# Antibody substitutions against a DUF305 protein

The target, a DUF305 domain-containing protein from Caulifigura coniformis: MVKSMSEMNDMMAKHLGKKDPEFEKRFIDLMIPHHEGAVVMAQQALKEANRPELKKMAEEIIAAQEKEIEQLKKWRRDWYGQKQP

The starting antibody Fv: VH: EVQLLESGGGLVQPGGSLRLSCAASGFTSNIHSINWVRQAPGKGLEWVSSINLALGDKYYADSLKGRFTISRDNSKNTLYLQMNSLRAEDTAVYYCARTQFLALDIWGQGTLVTVSS VL: QSVLTQPPSASGTPGQRVTISCTGTSSKAEYFSGMSWYQQLPGTAPKLLIYGDDERASGVPNRFSGSKSGTSASLAISGLRSEDFADYYCGTLDQTSLKRVFGGGTRLEIK

Structure prediction before any mutation:
């Protein structure tokens, strides 16, 4: 179980790759779903954990990761959105 | 530009049923919870129900005594509140609201439910 | 009594500072998540002001601030303006049941 998570991390690093004009876009696009996974895990910990210390850490994870997700989405939109109005 | 829009409110007799809808748009992921919160005329906010969109868990206020059911359609862009065995005390404006930062950061405009003979 | 207690009303004059309290009165209060605060202008839906005890929501002026000590939280509004006339609610998540609770609300009058 911990070993397969390590393999997933290695695959993310390989997909991220090295410097090129698209590196920062790949970082954002990989990091958002990675953070979303952490939020879902923390939500499950709020539900299933018994220790108050772990529940408080889960709350901190949710808040911090959601802030980073919003920032990454803002950069994705600002730097690469061909948006529009 | 996340938006929530409630609909389905109206006048209903005691003992009747009504289904409210909450249309969600602008969501870029389904890791949030959606809540129903109601406010009786001249009264405060009362949390009614929520659904965690990622985990599927549903929660209800004890005061409902099992009369209400929260659900979502398979497209996951519309949430419902099925209200059965309605009573006069259920008269309220019903809001849907999104959870973020463990708080309710986006609210709809509300839909009025009136339970009257 | 309600799990979260707010005074039913508060008042102040333009330019002054006011605080609104929100106190957990149940033994469950140690299991509440961070406090959030909501402003409800007359005839409108609530709007998030503060989350996590002291974090301002996007677009909220810094004259709104939150704090918490023990089971008691406060919303402070400095530099009061006539547009601050509203009802203010505290709210939180009960970690033991994952259900939400709100205070009874405080009507702020600007004189």
């Amino acid at each position: 179980m911990v070993k397969s998570m390590s393999e997933m991390n290695d695959m993310m690093a390989k997909h991220l790759g090295k410097k090129d004009p698209e590196f920062e876009k790949r970082f954002i696009d990989l990091m958002i779903p990675h953070h979303e996974g952490a939020v879902v895990m923390a939500q499950q910990a709020l539900k299933e954990a018994n220790r108050p210390e772990l529940k408080k850490m889960a709350e901190e994870i949710i808040a911090a990761q959601e802030k980073e997700i919003e920032q990454l989405k803002k950069w994705r939109r600002d730097w690469y959105g061909q948006k529009q109005p | 530009e996340v938006q929530l829009l409630e609909s389905g409110g109206g006048l209903v007799q005691p003992g009747g049923s009504l289904r409210l809808s909450c249309a969600a748009s602008g969501f870029t992921s389904n890791i949030h919870s959606i809540n129903w919160v109601r406010q009786a005329p001249g009264k405060g906010l009362e949390w009614v129900s929520s659904i965690n969109l990622a985990l599927g868990d549903k929660y209800y206020a004890d005061s409902l005594k099992g009369r209400f059911t929260i659900s979502r359609d398979n497209s996951k862009n519309t949430l419902y509140l099925q209200m059965n065995s309605l009573r006069a005390e259920d008269t309220a404006v019903y809001y849907c609201a999104r959870t973020q930062f463990l708080a309710l950061d986006i609210w709809g405009q509300g839909t009025l439910v009136t339970v009257s003979s | 009594q309600s799990v979260l207690t707010q005074p039913p009303s508060a008042s102040g004059t333009p330019g002054q500072r006011v605080t609104i309290s929100c106190t957990g009165t149940s033994s469950k209060a140690e299991y509440f998540s961070g406090m959030s605060w909501y402003q409800q202008l007359p005839g409108t839906a609530p709007k998030l002001l503060i989350y996590g005890d002291d974090e301002r929501a996007s677009g909220v002026p810094n004259r709104f601030s939150g704090s918490k000590s023990g089971t008691s939280a406060s919303l402070a509004i400095s530099g009061l303006r006539s547009e601050d006339f509203a009802d203010y609610y505290c709210g939180t998540l009960d970690q033991t049941s994952l259900k939400r609770v709100f205070g009874g609300g405080t009507r702020l009058e600007i004189k």

The site is helical, with small hydrophobic patches (target V39, V40, L46 and I62) among glutamates, lysines and glutamines. Binder residues are marked VH or VL and numbered sequentially along each chain. Every structure and binding effect here is computed, not measured. Each mutant is compared with the baseline, the best design up to that point.

## VH F101G and VL Y51T

Does this pair bind more strongly than the starting design? No, predicted binding weakens.

VH F101 rests against target E66 and K67, and VL Y51 also lies against K67. Removing both rings probably leaves those long side chains uncovered, though the mutant cannot be placed reliably.

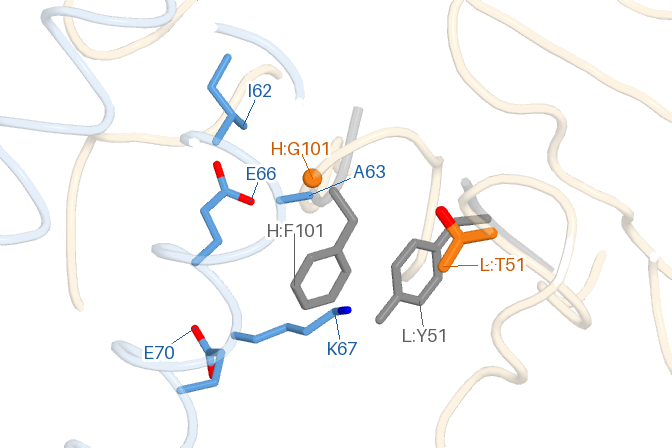
VH F101G and VL Y51T near target E66 and K67, with old side chains gray, new ones orange and target residues blue. Dashes in these pictures mark polar contacts in a single prediction; only those that persist from model to model count as bonds in the text.

## VH Y59L and VL E30S

Does binding get better or worse with these substitutions? Most likely neither, the prediction says.

VH Y59 only grazes target K47, and leucine makes no lasting contact. VL position 30 stays off the target with either residue, so little seems to be at stake.

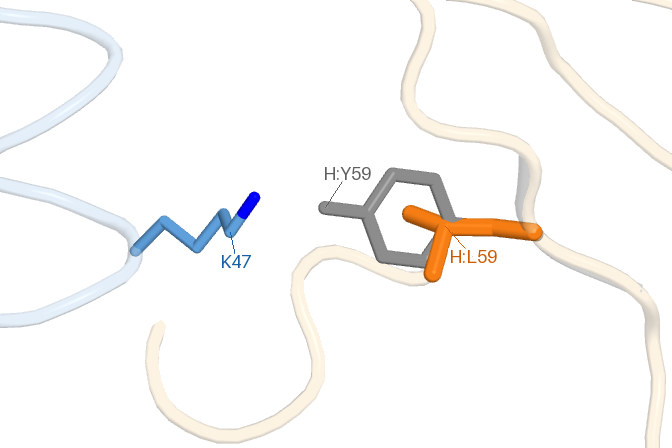
VH Y59L beside target K47.

## VL E55Q and VL Q95I

Do these substitutions disrupt association? No, predicted association is about the same.

At VL 55, a salt bridge to target K67 becomes a hydrogen bond. VL I95 keeps the backbone bond to target K55 but trades glutamine's hydrogen bond to E59 for hydrophobic contact with L46. Neighboring contacts also shift, and gains may offset losses.

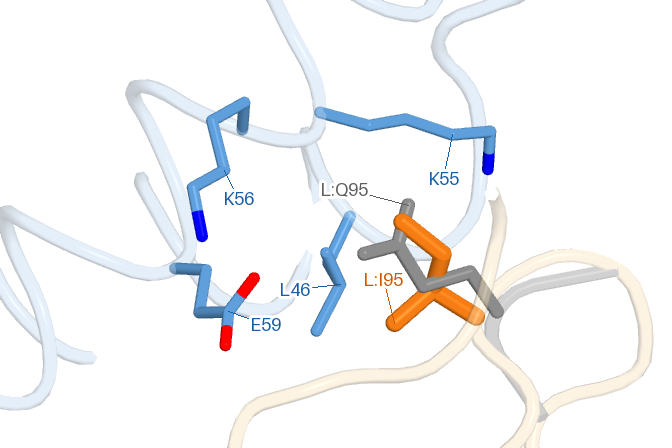
VL Q95I with target L46, K55, K56 and E59.

## VH F101D

Should this substitution go into affinity maturation? No, it is predicted to undermine binding severely.

The phenyl ring covering target E66 and K67 gives way to a short carboxylate, and no dependable pose emerges. Lost packing and repulsion from target E66 and E70 are plausible causes.

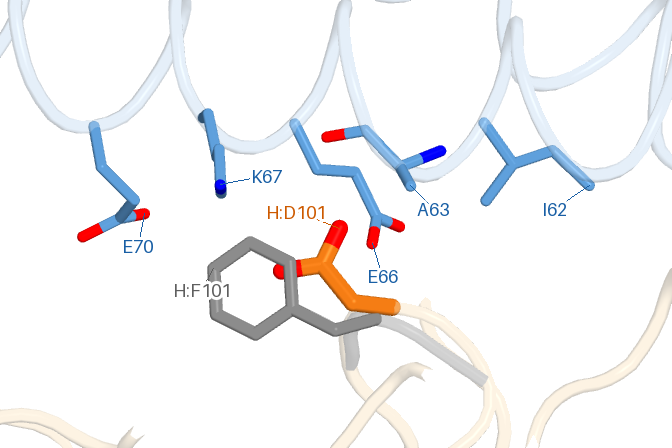
VH F101D laid onto the baseline's pose, near target E66, K67 and E70.

## VH S29P and VH L55P

What do these prolines do to binding? They sharply impair it in the model.

VH S29 hydrogen-bonds to target E36, while VH L55 covers target V40, Q43 and Q44. Either proline could remove contacts or distort its loop, but the pose is too uncertain to tell.

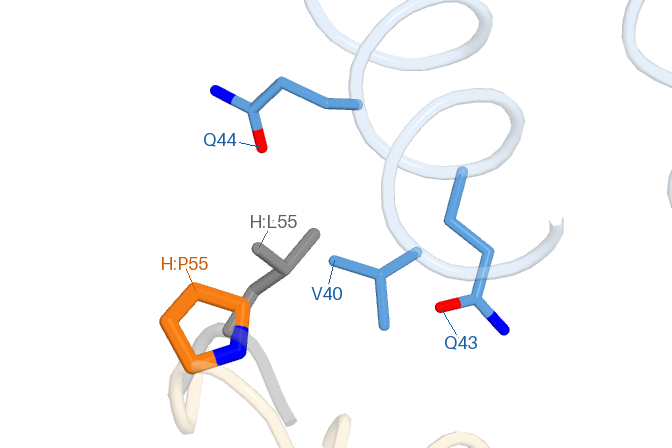
VH L55P with target V40, Q43 and Q44.

## VL G34R and VL Q95L

Does this pair bind more strongly than the baseline? Yes, stronger binding is predicted, and it becomes the baseline.

VL G34 scarcely reaches target E59, whereas arginine forms a backbone hydrogen bond with it and brings positive charge to an acidic area. VL L95 gives up glutamine's contacts with target E59, keeps the backbone bond to K55 and leans on K56. Either substitution could drive the gain.

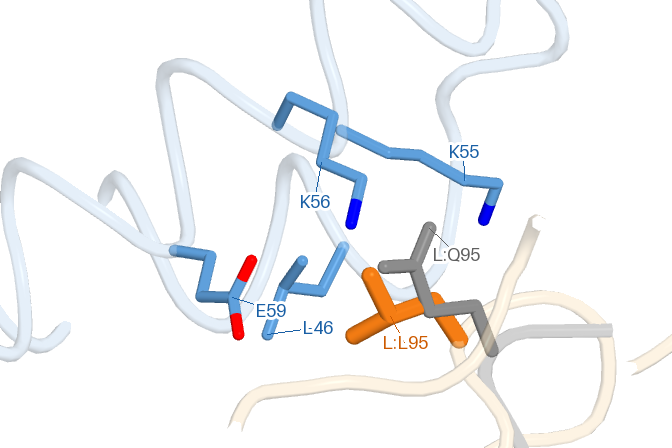
VL Q95L with target L46, K55, K56 and E59.

## VH A54F and VL F32E

Is binding better or worse with this mutant? Most likely neither, by the model's estimate.

VH F54 meets target V40 just as alanine does, so the larger ring finds no new partner. VL E32 turns a glancing contact with target K56 into a backbone hydrogen bond, without evident net benefit.

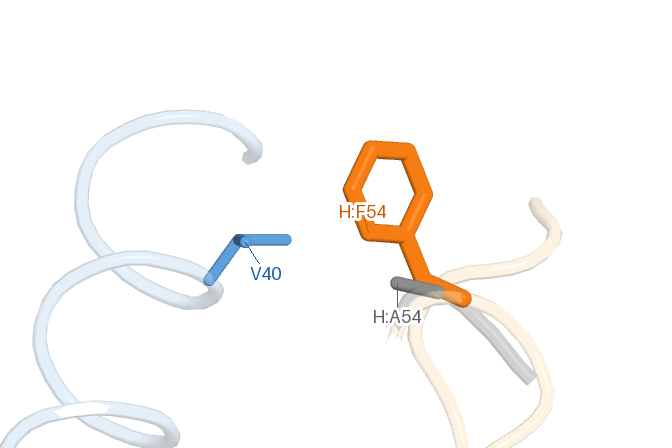
VH A54F beside target V40.

## VL L95P and VL L98Y

Do these substitutions disrupt association? Yes, predicted association suffers badly.

VL P95 keeps the backbone bond to target K55 but shifts from K56 to L46. VL Y98 touches target L46 but loses leucine's contact with K47, and VL R34 loses its bond to target E59. A stiffer, bulkier CDR-L3 may sit poorly here.

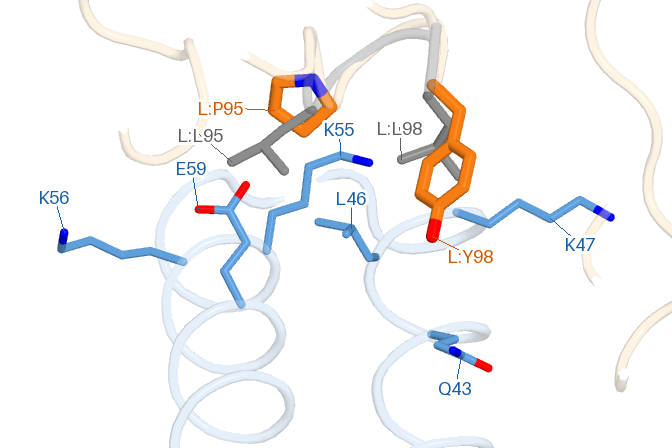
VL L95P and VL L98Y near target L46, K47, K55 and K56.

## VH L55R and VH L102N

Does this pair belong in affinity maturation? No, it looks harmful to predicted binding.

VH R55 hydrogen-bonds to target Q44 but leaves V40 and Q43. VH N102 replaces packing against target E59 and I62 with a hydrogen bond to E59. VH I31 also loses target V40, and VL R34 its bond to target E59. The new polar bonds apparently cannot repay these losses.

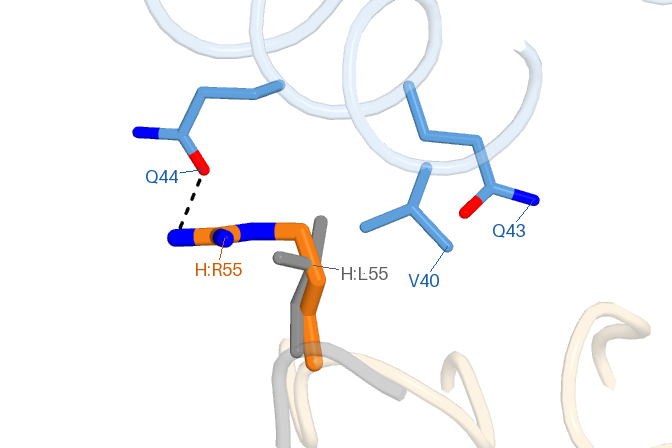
VH L55R with target V40, Q43 and Q44.

## VH Q100Y

How does this substitution affect binding? It improves predicted binding and joins the baseline.

Like glutamine, tyrosine touches and hydrogen-bonds to target E70, but it also lies against E66. A ring can cover the carbon stems of glutamates while still offering a polar group, which probably outweighs the lost contact between VH I31 and target V40.

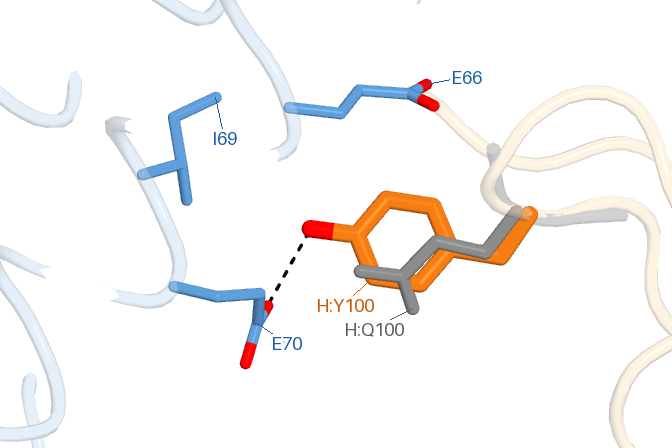
VH Q100Y with target E66, I69 and E70.

## VL L98Y

Does this substitution alone strengthen binding? No, computed binding weakens.

Leucine spans target L46 and K47, while tyrosine keeps only L46, suggesting a poorer fit. The drop is smaller than with VL L95P included, so the proline probably adds harm, although the baselines differ.

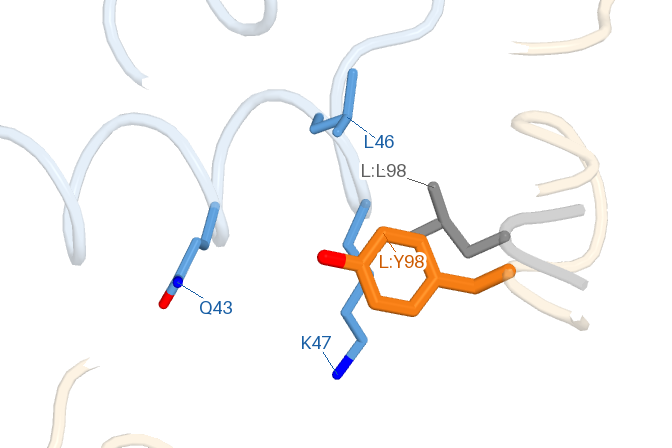
VL L98Y with target Q43, L46 and K47.

## VH L102H and VL R34K

Does binding get better or worse with this pair? Worse, according to the prediction.

VH H102 retains contact with target E59 and I62 and adds a hydrogen bond to the E59 backbone. VL K34 keeps its backbone bond to target E59 and gains a salt bridge to E60. These contacts do not explain the decline, though burying a polar ring beside I62 may be costly.

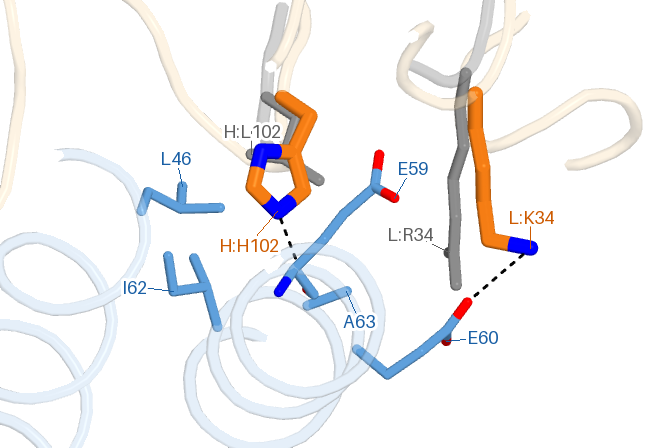
VH L102H and VL R34K near target E59, E60 and I62.

## VH Y100V

Does this substitution disrupt association? Yes, the modelled association is weaker.

Valine loses the packing and hydrogen bond with target E70 and only brushes E66, although VH I31 regains target V40. Reach and a polar tip seem to matter more here than hydrophobicity alone.

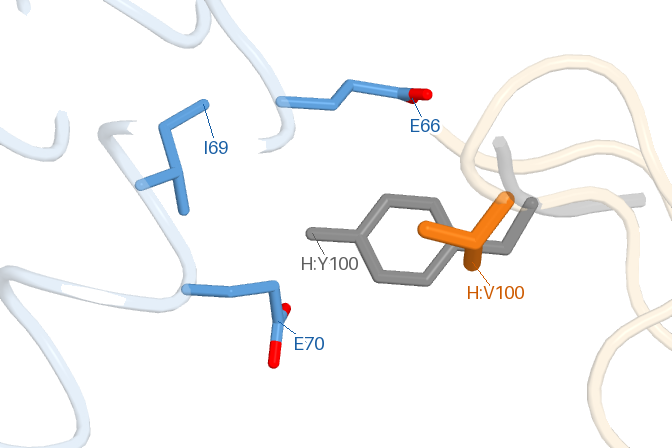
VH Y100V with target E66, I69 and E70.

## VH D57S and VL R100W

Should this pair go into affinity maturation? Yes, it boosts predicted binding and becomes the baseline.

VH S57 stays against target K47 without aspartate's salt bridge, and VL position 100 has no lasting target contact before or after. Elsewhere, VL R34 gains a salt bridge to target E59, and VL L95 settles against that same glutamate. The benefit may be indirect, and neither substitution can claim it alone.

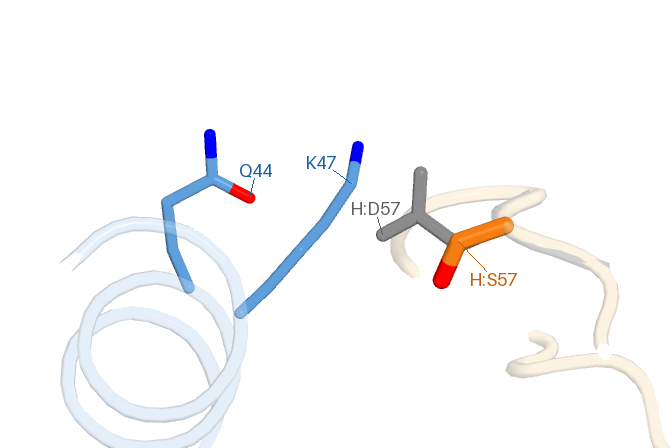
VH D57S with target Q44 and K47.

## VH S57R and VL L98I

What does this pair do to binding? It impairs it in the model.

VH R57 gains a hydrogen bond to target Q44 and a salt bridge to E48, but puts positive charge beside K47. VL I98, like tyrosine earlier, keeps target L46 and loses K47. Repulsion, lost packing or both could be responsible.

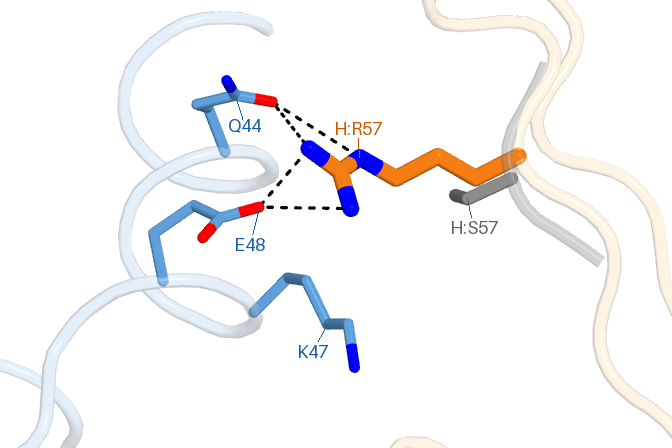
VH S57R with target Q44, K47 and E48.

## VH S29L and VH I31M

Does this mutant bind more strongly than the baseline? No, weaker binding is expected.

VH position 29 loses its now faint contact with target E36. VH M31 keeps target E36 and reaches V40, but gives up V39 and the backbone bond to Q43. VH T28 also loses its bond to target K73, and VH L55 leaves target V40, suggesting a wider shift in the loops.

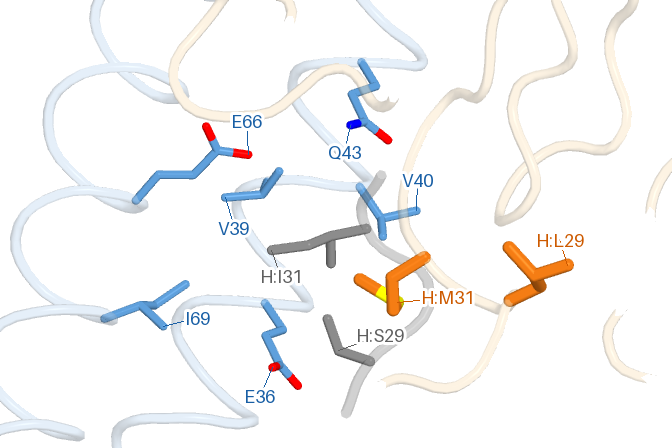
VH I31M and VH S29L near target E36, V39, V40 and Q43.

## VH N52Y and VH Y100E

Is binding better or worse with these substitutions? Much worse, in the prediction.

VH N52 hydrogen-bonds to target Q43, where tyrosine may be too bulky. VH E100 replaces the ring over target E66 and E70 with a like charge. Both explanations are tentative because the mutant has no trustworthy pose.

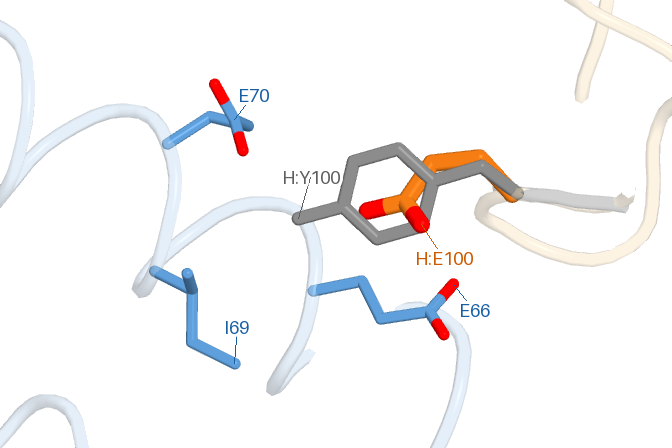
VH Y100E laid onto the baseline's pose, near target E66, I69 and E70.

## VH L55D and VH L102I

Do these substitutions disrupt association? Yes, predicted association is heavily disrupted.

VH D55 abandons target V40, Q43 and Q44 for a salt bridge to K47. VH I102 keeps target E59 and I62 but loses A63. New hydrogen bonds from VH S57 to target K47 and VL F32 to target K56 do not rescue it. Uncovering V40 looks the larger cost, though the substitutions are not tested separately.

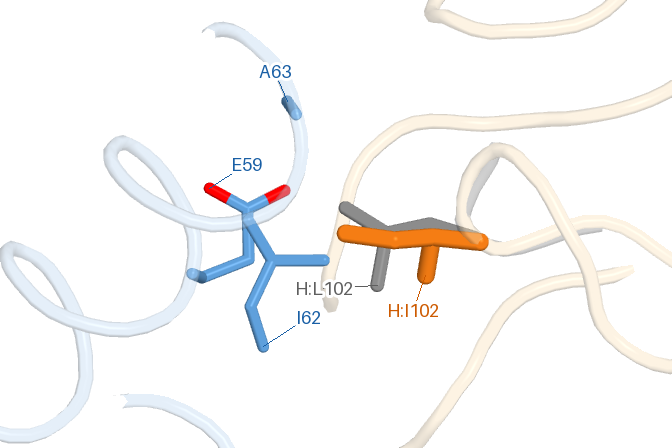
VH L102I with target E59, I62 and A63.

## What this target wants

The best design carries VH D57S and Q100Y with VL G34R, Q95L and R100W. Its predicted binding is far better than the start's, with moderate confidence in the interface.

Its sequence: VH: EVQLLESGGGLVQPGGSLRLSCAASGFTSNIHSINWVRQAPGKGLEWVSSINLALGSKYYADSLKGRFTISRDNSKNTLYLQMNSLRAEDTAVYYCARTYFLALDIWGQGTLVTVSS VL: QSVLTQPPSASGTPGQRVTISCTGTSSKAEYFSRMSWYQQLPGTAPKLLIYGDDERASGVPNRFSGSKSGTSASLAISGLRSEDFADYYCGTLDLTSLKWVFGGGTRLEIK

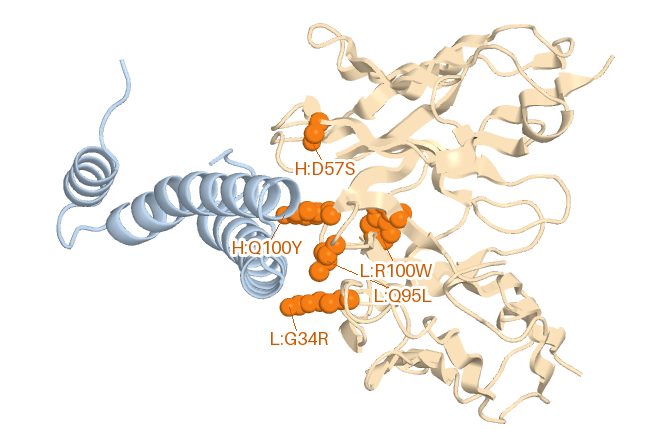
The final complex, with the target pale blue, the binder pale orange and side chains that differ from the start as orange spheres.

The predictions favor aromatic rings at VH Y100 and F101 over target E66, K67 and E70, the positions best supported by single substitutions along with VL L98. They favor leucine there, against target L46 and K47, and, on paired evidence, at VH 55 over target V40 and VH 102 over target I62. VH I31 holds target V39 and, with VH N52, hydrogen-bonds to target Q43.

Around target E59, the favored arrangement has a positive VL R34 and a hydrophobic VL L95, whose backbone bonds to target K55. A small, neutral VH S57 suffices beside target K47.

The predictions argue against acids or small side chains at VH 100 and 101, prolines in the contacting loops tested, and positive charge beside target K47. Above all, they disfavor trading a well-fitted leucine for an extra hydrogen bond or salt bridge.